Minibinder variants against a DUF1905 domain-containing protein

The target is a DUF1905 domain-containing protein from Actinomycetes.

Target sequence: MDECRFTGDLFRWDAQEAWFFVTLTEEATAAVREHPVPPRGFGSVKVEVTLTSEAGETTWRTSVFPDKQSGRFLLPVKAAVRKAHDVDEGDSLDLALVVLA

Starting binder sequence: SVEEAVVAEVESLKTEEEFAILLLSLEEAVEEIRRKGEPASVAREYLYKFEETLRTFKRLGGRVSKKIIKIAEEIIELAREVLRELQ

Structure prediction before any mutation:
Amino acid sequence: MDECRFTGDLFRWDAQEAWFFVTLTEEATAAVREHPVPPRGFGSVKVEVTLTSEAGETTWRTSVFPDKQSGRFLLPVKAAVRKAHDVDEGDSLDLALVVLA
Amino acid sequence: SVEEAVVAEVESLKTEEEFAILLLSLEEAVEEIRRKGEPASVAREYLYKFEETLRTFKRLGGRVSKKIIKIAEEIIELAREVLRELQ
């Protein structure tokens, strides 16, 4: 698939845990779902993600996971990326994503 | 096999946030089984995947924090309790 661009708000899973995620938009979710996954696992999809901010661009690899409540994928945003771009809970992130086959 | 698929997915993960997403998936599955009253056979399939995930977390050792492992154990025990109620 080609690069998918979207924005998403950074949120934490639990008030006491420093685990941060972005929910993909419906359009970004649909693009990721075009990639077939093995039917017997959890349905995660390997991706390469680029965050763009005033600090520049950071590209990293991770997996997005389906979230039953929203029907969308969740994107984990590791601490090194958050620190590099000085982003925290509630910030809107400019993201680009490519599925890795 | 289911075991092979689960192990491959879990072993590909690197960050605490990636491991924590699996905990969310486990918790949501337990809630769905309880709320919808899924058949026991479906609950057993989920439990099998949960137990394999935990075994893999433990095998990965220091790559997976003790907190992640503890929460996984708690969710799996809840799933076992739900399965007993369905039988």
């Amino acid at each position: 698939m080609d690069e998918c661009r979207f924005t998403g708000d950074l949120f934490r899973w639990d008030a006491q845990e420093a685990w941060f995620f972005v929910t993909l938009t419906e359009e970004a979710t649909a693009a990721v779902r075009e990639h077939p996954v093995p039917p017997r696992g959890f349905g995660s999809v390997k991706v390469e993600v680029t965050l763009t901010s005033e600090a520049g661009e950071t590209t990293w690899r991770t997996s997005v996971f389906p979230d039953k409540q929203s029907g969308r994928f969740l994107l984990p945003v590791k601490a090194a990326v958050r620190k590099a771009h000085d982003v925290d809970e509630g910030d809107s992130l400019d993201l680009a994503l490519v599925v890795l086959a | 096999s289911v075991e092979e698929a689960v192990v491959a997915e879990v072993e590909s993960l690197k960050t605490e946030e990636e491991f924590a997403i699996l905990l969310l998936s486990l918790e949501e599955a337990v809630e769905e089984i309880r709320r919808k009253g899924e058949p026991a056979s479906v609950a057993r399939e989920y439990l099998y995947k949960f137990e394999e995930t935990l075994r893999t977390f433990k095998r990965l050792g220091g790559r997976v924090s003790k907190k992640i492992i503890k929460i996984a154990e708690e969710i799996i025990e809840l799933a076992r309790e739900v399965l007993r109620e369905l039988q």

All structures and binding effects here are computational predictions, not experimental measurements.

The first mutant applies E27K/E28R to helix 2 of the starting binder, the initial reference. Glu27 has no stable target contact, while Glu28 hydrogen-bonds to the backbone of target Lys68 and lies near the like-charged target Asp67. The pair is expected to enhance affinity greatly, and this mutant becomes the reference. Arg28 forms a salt bridge with target Asp67, rests against target Phe11 and Gln69, and makes a backbone hydrogen bond to the latter. Lys27 only grazes target Trp13. Turning repulsion into attraction is the likely benefit, although neither change is tested alone.

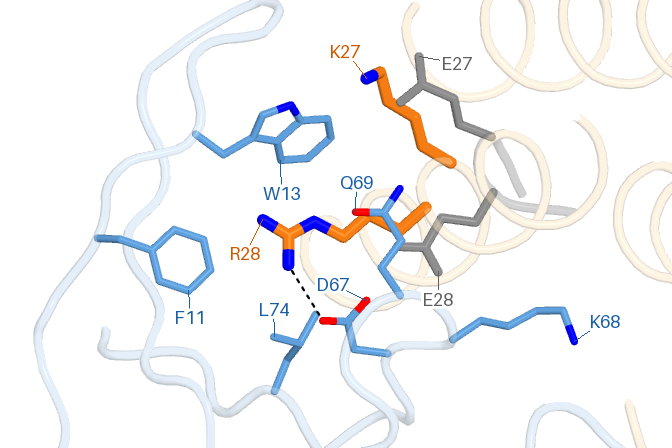
E27K/E28R near target Phe11, Trp13, Asp67 and Gln69, with old side chains gray, new ones orange and target residues blue. Only one of the repeated predictions is pictured each time, with dashes for its possible hydrogen bonds; the description keeps to bonds found in a majority of the models.

L13T/E18S alters binder Leu13, a loop residue lying against target Phe65, and Glu18 in helix 2, which contacts target Thr62 and hydrogen-bonds to the backbone and side chain of target Ser63. A large reduction in affinity is expected, so the reference stays. Neither Thr13 nor Ser18 holds a steady contact. Both are probably too short, giving up a nonpolar contact and a polar anchor together.

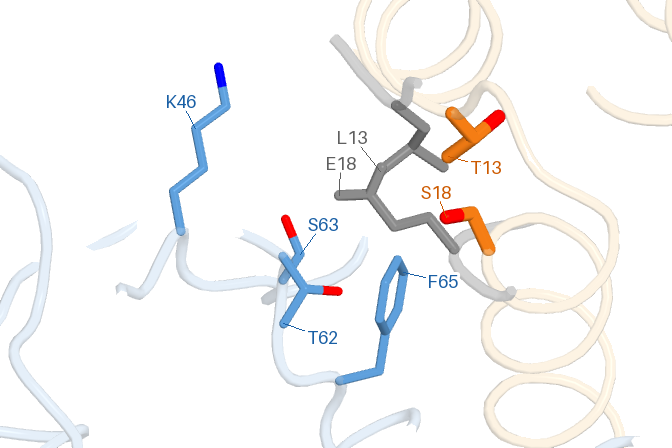
L13T/E18S with target Lys46, Thr62, Ser63 and Phe65.

E18Q/I21Y changes the same glutamate along with binder Ile21, which sits in a hydrophobic patch formed by target Phe21, Phe65, Leu74, Leu75 and Pro76. This mutant is expected to reduce affinity sharply and is dropped. Gln18 loses the hydrogen bonds to target Ser63, while Tyr21 bonds to the backbone of target Trp19 and Phe20. An amide may be a poorer acceptor here than a carboxylate, and the ring may crowd the patch, but the two effects cannot be separated.

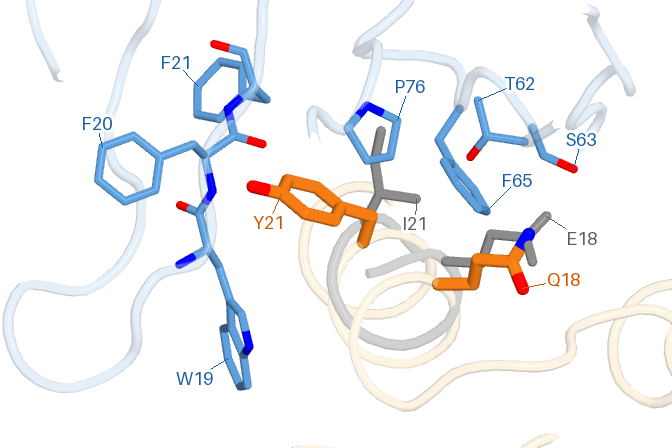
E18Q/I21Y with target Trp19, Phe20, Phe21, Ser63 and Phe65.

In E17R/E31N, helix 2 gives up Glu17, which touches target Trp19, Pro76 and Lys78, and Glu31, which hydrogen-bonds to target Gln69. Affinity is expected to fall substantially, and neither change is kept. Of those partners, Arg17 retains only Pro76, and Asn31 has none. A positive charge beside target Lys78 is a plausible cost, possibly compounded by the missing hydrogen bond.

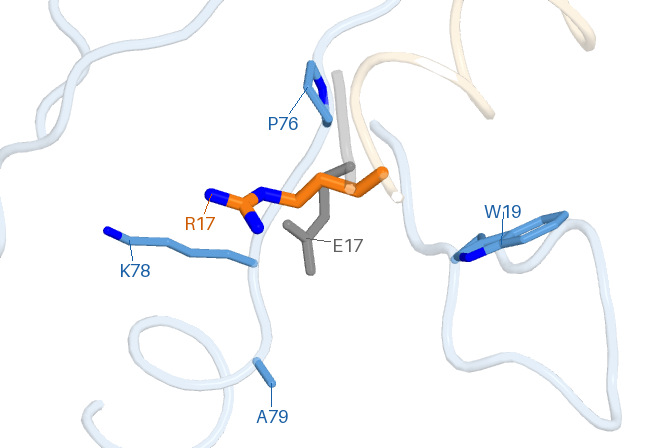
E17R with target Trp19, Pro76 and Lys78.

S25N/A29P falls in the middle of helix 2. Binder Ser25 touches target Phe65 and hydrogen-bonds to the backbone of target Pro66, while binder Ala29 meets target Lys68. Together the changes are expected to reduce affinity greatly, leaving the reference in place. Asn25 trades its former contacts for target Phe42, and Pro29 makes no lasting contact. Proline lacks the backbone NH that a helix relies on, so distortion may add to the loss of the serine's bond.

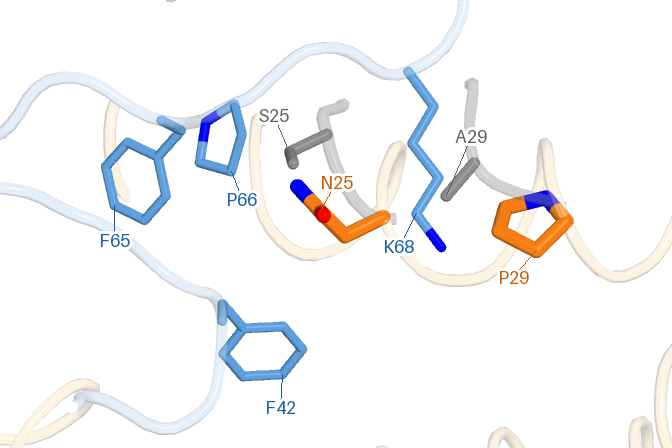
S25N/A29P with target Phe42, Phe65, Pro66 and Lys68.

Next is E9K/E32T. Glu9 in binder helix 1 hydrogen-bonds to the target loop backbone at Phe42, Gly43 and Ser44, and to the Ser44 side chain. Glu32 in helix 2 lies against target Lys68 and Gln69. Expected affinity is about the same, and the reference stands. Lys9 leaves the loop bonds behind but touches target Phe42 and Phe65 and hydrogen-bonds to target Ser63, while Thr32 keeps the Lys68 contact. The new contacts may compensate, or the loop bonds may contribute little overall.

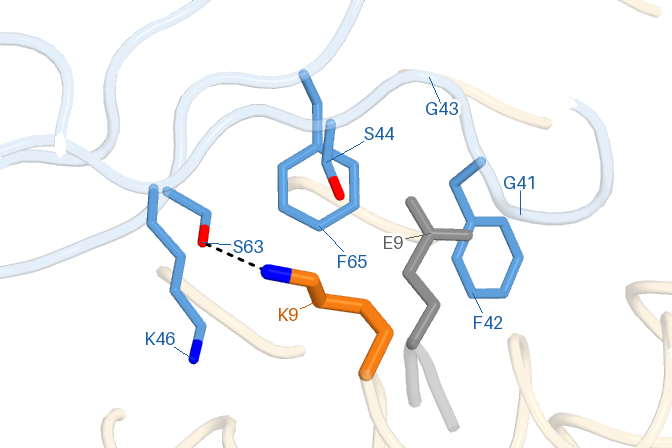
E9K with target Phe42, Gly43, Ser44, Ser63 and Phe65.

E17D shortens the binder's acidic side chain beside target Trp19, Pro76 and Lys78. It is expected to leave affinity essentially unchanged and is not adopted. Asp17 still meets Pro76 and Lys78 but no longer reaches Trp19, suggesting that this position can do without the tryptophan contact.

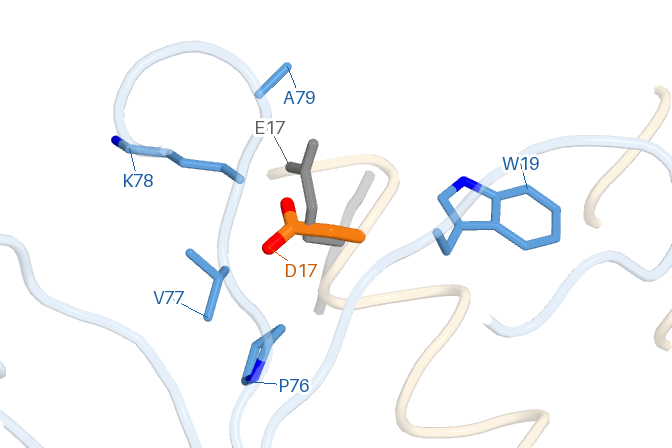
E17D with target Trp19, Pro76 and Lys78.

L13F/L23Y puts aromatic rings in place of binder Leu13, against target Phe65, and Leu23 in helix 2, at the fringe of target Trp13. The expected result is much lower affinity, and the mutant is set aside. Each ring keeps the same partner as the leucine it replaces, so the direct contacts do not explain the drop. Elsewhere, binder Leu24 loses target Phe11 and binder Ser25 loses target Phe65, perhaps because extra bulk shifts the helix.

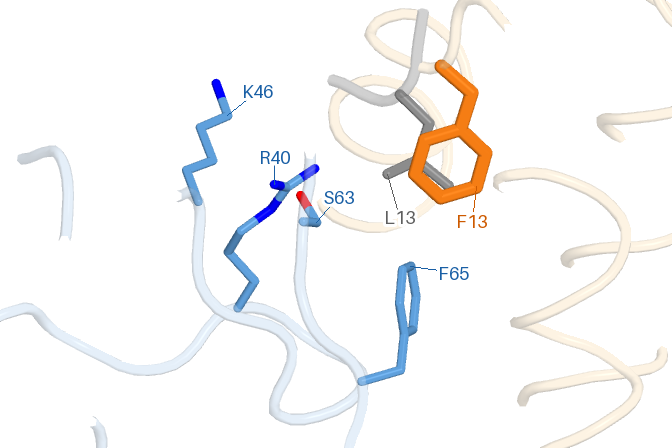
L13F with target Arg40, Lys46, Ser63 and Phe65.

E9S, on its own, replaces the binder glutamate that hydrogen-bonds to the target loop from Phe42 to Ser44. No appreciable shift in affinity is expected, and the reference is retained. Ser9 touches target Phe42 without making those bonds, and binder Val10 gains a contact with the same ring. As with the lysine variant, the bonds seem dispensable, possibly because they only just repay the cost of taking a carboxylate out of water.

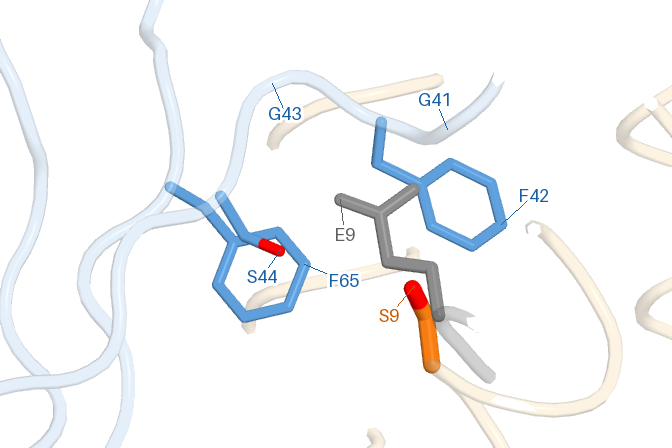
E9S with target Gly41, Phe42, Gly43 and Ser44.

E32Y exchanges the binder glutamate next to target Lys68 and Gln69 for an aromatic residue. Affinity is expected to hold roughly level, so the change is not carried forward. Tyr32 lies against the same two residues. Together with the earlier threonine, this suggests a permissive position with no particular need for negative charge.

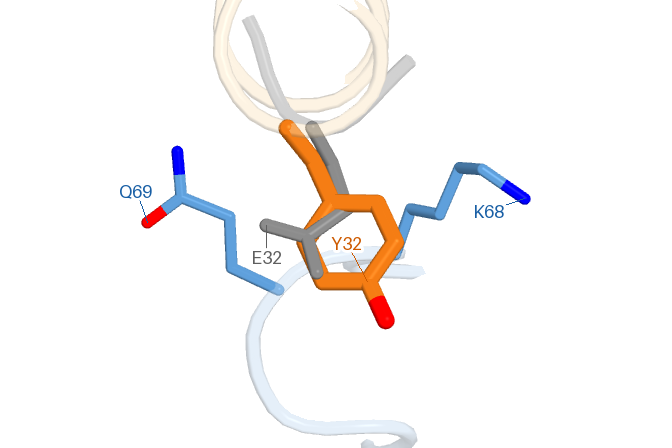
E32Y with target Lys68 and Gln69.

E17F makes a similar exchange at binder Glu17, the neighbor of target Trp19, Pro76 and Lys78. This change is expected to reduce affinity strongly, and the glutamate stays. Phe17 keeps those partners and adds target Phe21 and Val77, so broader contact is no guarantee of improvement. A rigid, nonpolar ring may fit poorly beside the charged lysine or displace neighboring residues; binder Glu16 does lose its contact with target Trp19.

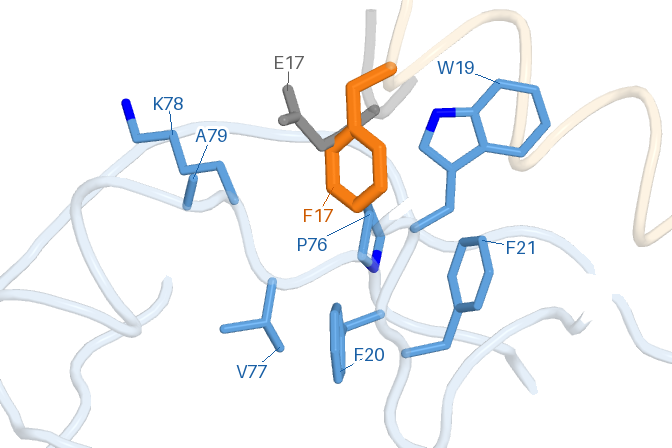
E17F with target Trp19, Phe21, Pro76, Val77 and Lys78.

V6P/L24R changes binder Val6 in helix 1, which touches target Phe42, and Leu24 in helix 2, which nestles among target Phe11, Trp13, Phe21 and Leu74. Reduced affinity is expected, and the reference remains. Pro6 still touches Phe42. Arg24 gains a salt bridge with target Asp67 but loses Phe11. The bridge may not offset placing a charge in a hydrophobic site, and the proline may also strain helix 1.

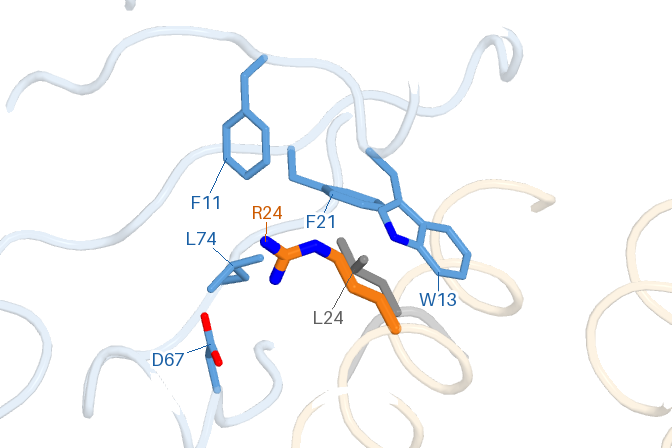
L24R with target Phe11, Trp13, Phe21, Asp67 and Leu74.

I21G removes the binder side chain that contacts target Phe21, Phe65, Leu74, Leu75 and Pro76. The change is expected to enhance affinity, and it joins E27K/E28R in the new reference. Gly21 only brushes target Phe21 and Phe65. Elsewhere, binder Glu18 gains a contact with target Phe65, binder Lys27 settles against target Trp13, and Glu74 in binder helix 4 hydrogen-bonds to target Gln16. Losing hydrophobic contact and putting glycine in a helix are both usually costly, so the local contacts do not account for the gain. Less bulk here may let the surrounding surfaces sit together better.

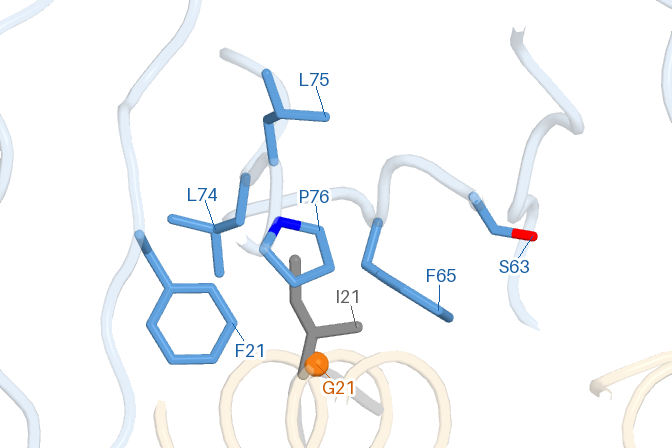
I21G with target Phe21, Phe65, Leu74, Leu75 and Pro76.

E17D/E31A starts from this reference, in which binder Glu17 touches target Pro76 and Lys78 and binder Glu31 hydrogen-bonds to target Gln69. The pair is expected to have little effect on affinity and is not kept. Asp17 retains only Lys78, and Ala31 scarcely reaches Gln69. The Glu31 bond thus appears optional, which points toward arginine as the main liability in E17R/E31N, though that mutant has a different background.

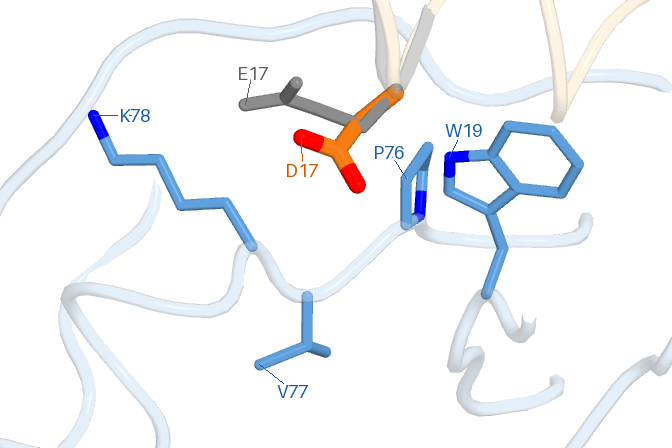
E17D with target Trp19, Pro76, Val77 and Lys78.

P39S/A72L involves binder Pro39 in a loop and Ala72 in helix 4, neither in steady contact with the target. Expected affinity is comparable to that of the reference, which stays. Ser39 and Leu72 likewise remain out of contact, the likely reason they are tolerated.

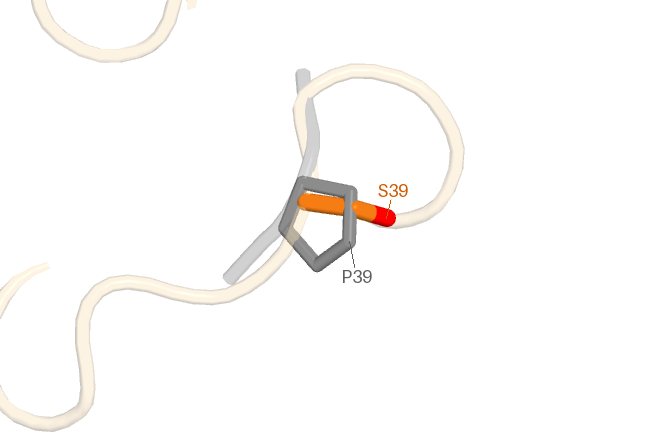
P39S, with no target residue near enough to be drawn.

E9N/E17K revisits binder Glu9, bonded to the target loop from Phe42 to Ser44, and binder Glu17, beside target Pro76 and Lys78. The combination is expected to reduce affinity and is discarded. Asn9 keeps the contact and backbone bond with target Phe42 but not the other loop bonds, and Lys17 touches target Trp19 and Lys78. Since position 9 accepts serine and lysine in earlier mutants, repulsion between binder Lys17 and target Lys78 is the more plausible cause, though it is not isolated.

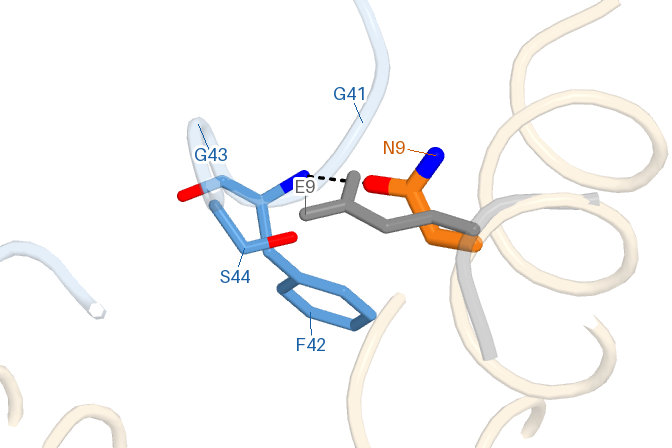
E9N with target Gly41, Phe42, Gly43 and Ser44.

E17Q/A20V neutralizes binder Glu17, next to target Pro76 and Lys78, and enlarges Ala20 in helix 2, which rests on target Trp19. Affinity is expected to be much the same, and the reference is unchanged. Gln17 keeps Lys78, while Val20 reaches target Trp13 as well as Trp19. Unless the two changes offset each other, position 17 seems not to require a negative charge.

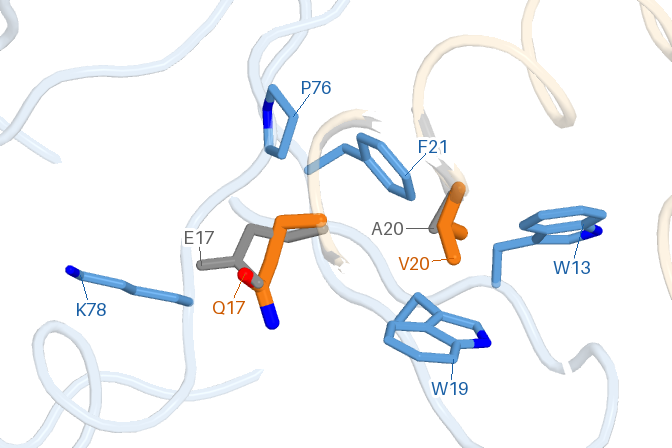
E17Q/A20V with target Trp13, Trp19, Pro76 and Lys78.

E16M replaces the glutamate at the start of binder helix 2, which lies against target Trp19. The expected effect on affinity is neutral, and the change is not taken up. Met16 touches the same tryptophan, so a more hydrophobic side chain apparently adds little here.

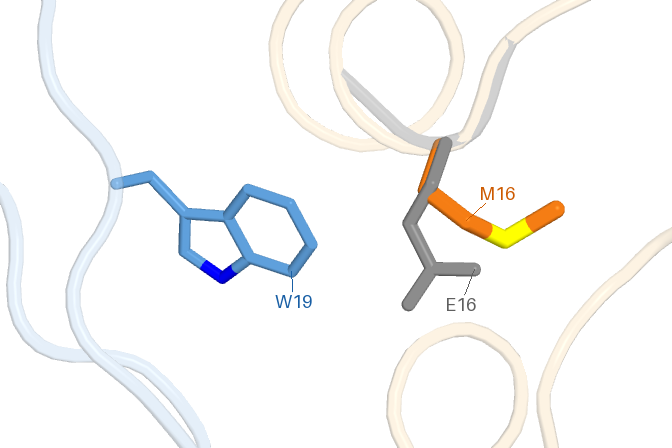
E16M with target Trp19.

The best design overall is the starting binder with I21G/E27K/E28R. Its interface is confidently predicted, and its expected affinity is far higher than that of the start.

Final binder sequence: SVEEAVVAEVESLKTEEEFAGLLLSLKRAVEEIRRKGEPASVAREYLYKFEETLRTFKRLGGRVSKKIIKIAEEIIELAREVLRELQ

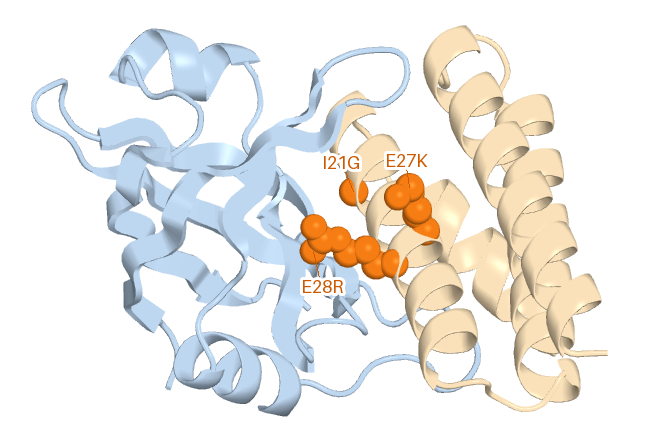
The whole final complex, with the target pale blue, the binder pale orange and the side chains that differ from the start shown as orange spheres.

For this target, the predictions favor a binder whose helix 2 lies along the aromatic strand surface, with helices 1 and 3 meeting the target loop around Phe42 and helix 4 lying near target Gln16 and Trp19. The largest predicted gain comes with lysine at binder position 27 and arginine at 28, where the arginine complements target Asp67. Glycine is favored over isoleucine at binder position 21, despite the hydrophobic patch opposite it.

The predictions also favor keeping binder Leu13 against target Phe65, binder Leu24 in the hydrophobic cluster around target Trp13 and Phe21, and binder Glu18 and Ser25 hydrogen-bonded to target Ser63 and the Pro66 backbone, respectively. Each of these preferences rests on paired changes. Binder position 17 suits an acidic or neutral polar side chain, while positions 9, 16, 20, 31, 32, 39 and 72 each tolerate at least one replacement.

The features to avoid, by the same predictions, are an acid at binder position 28 facing target Asp67 and phenylalanine or, probably, a positive charge at position 17 beside target Lys78. Paired changes also argue against prolines within helices 1 and 2, a charge at position 24, and aromatic bulk at positions 13, 21 and 23.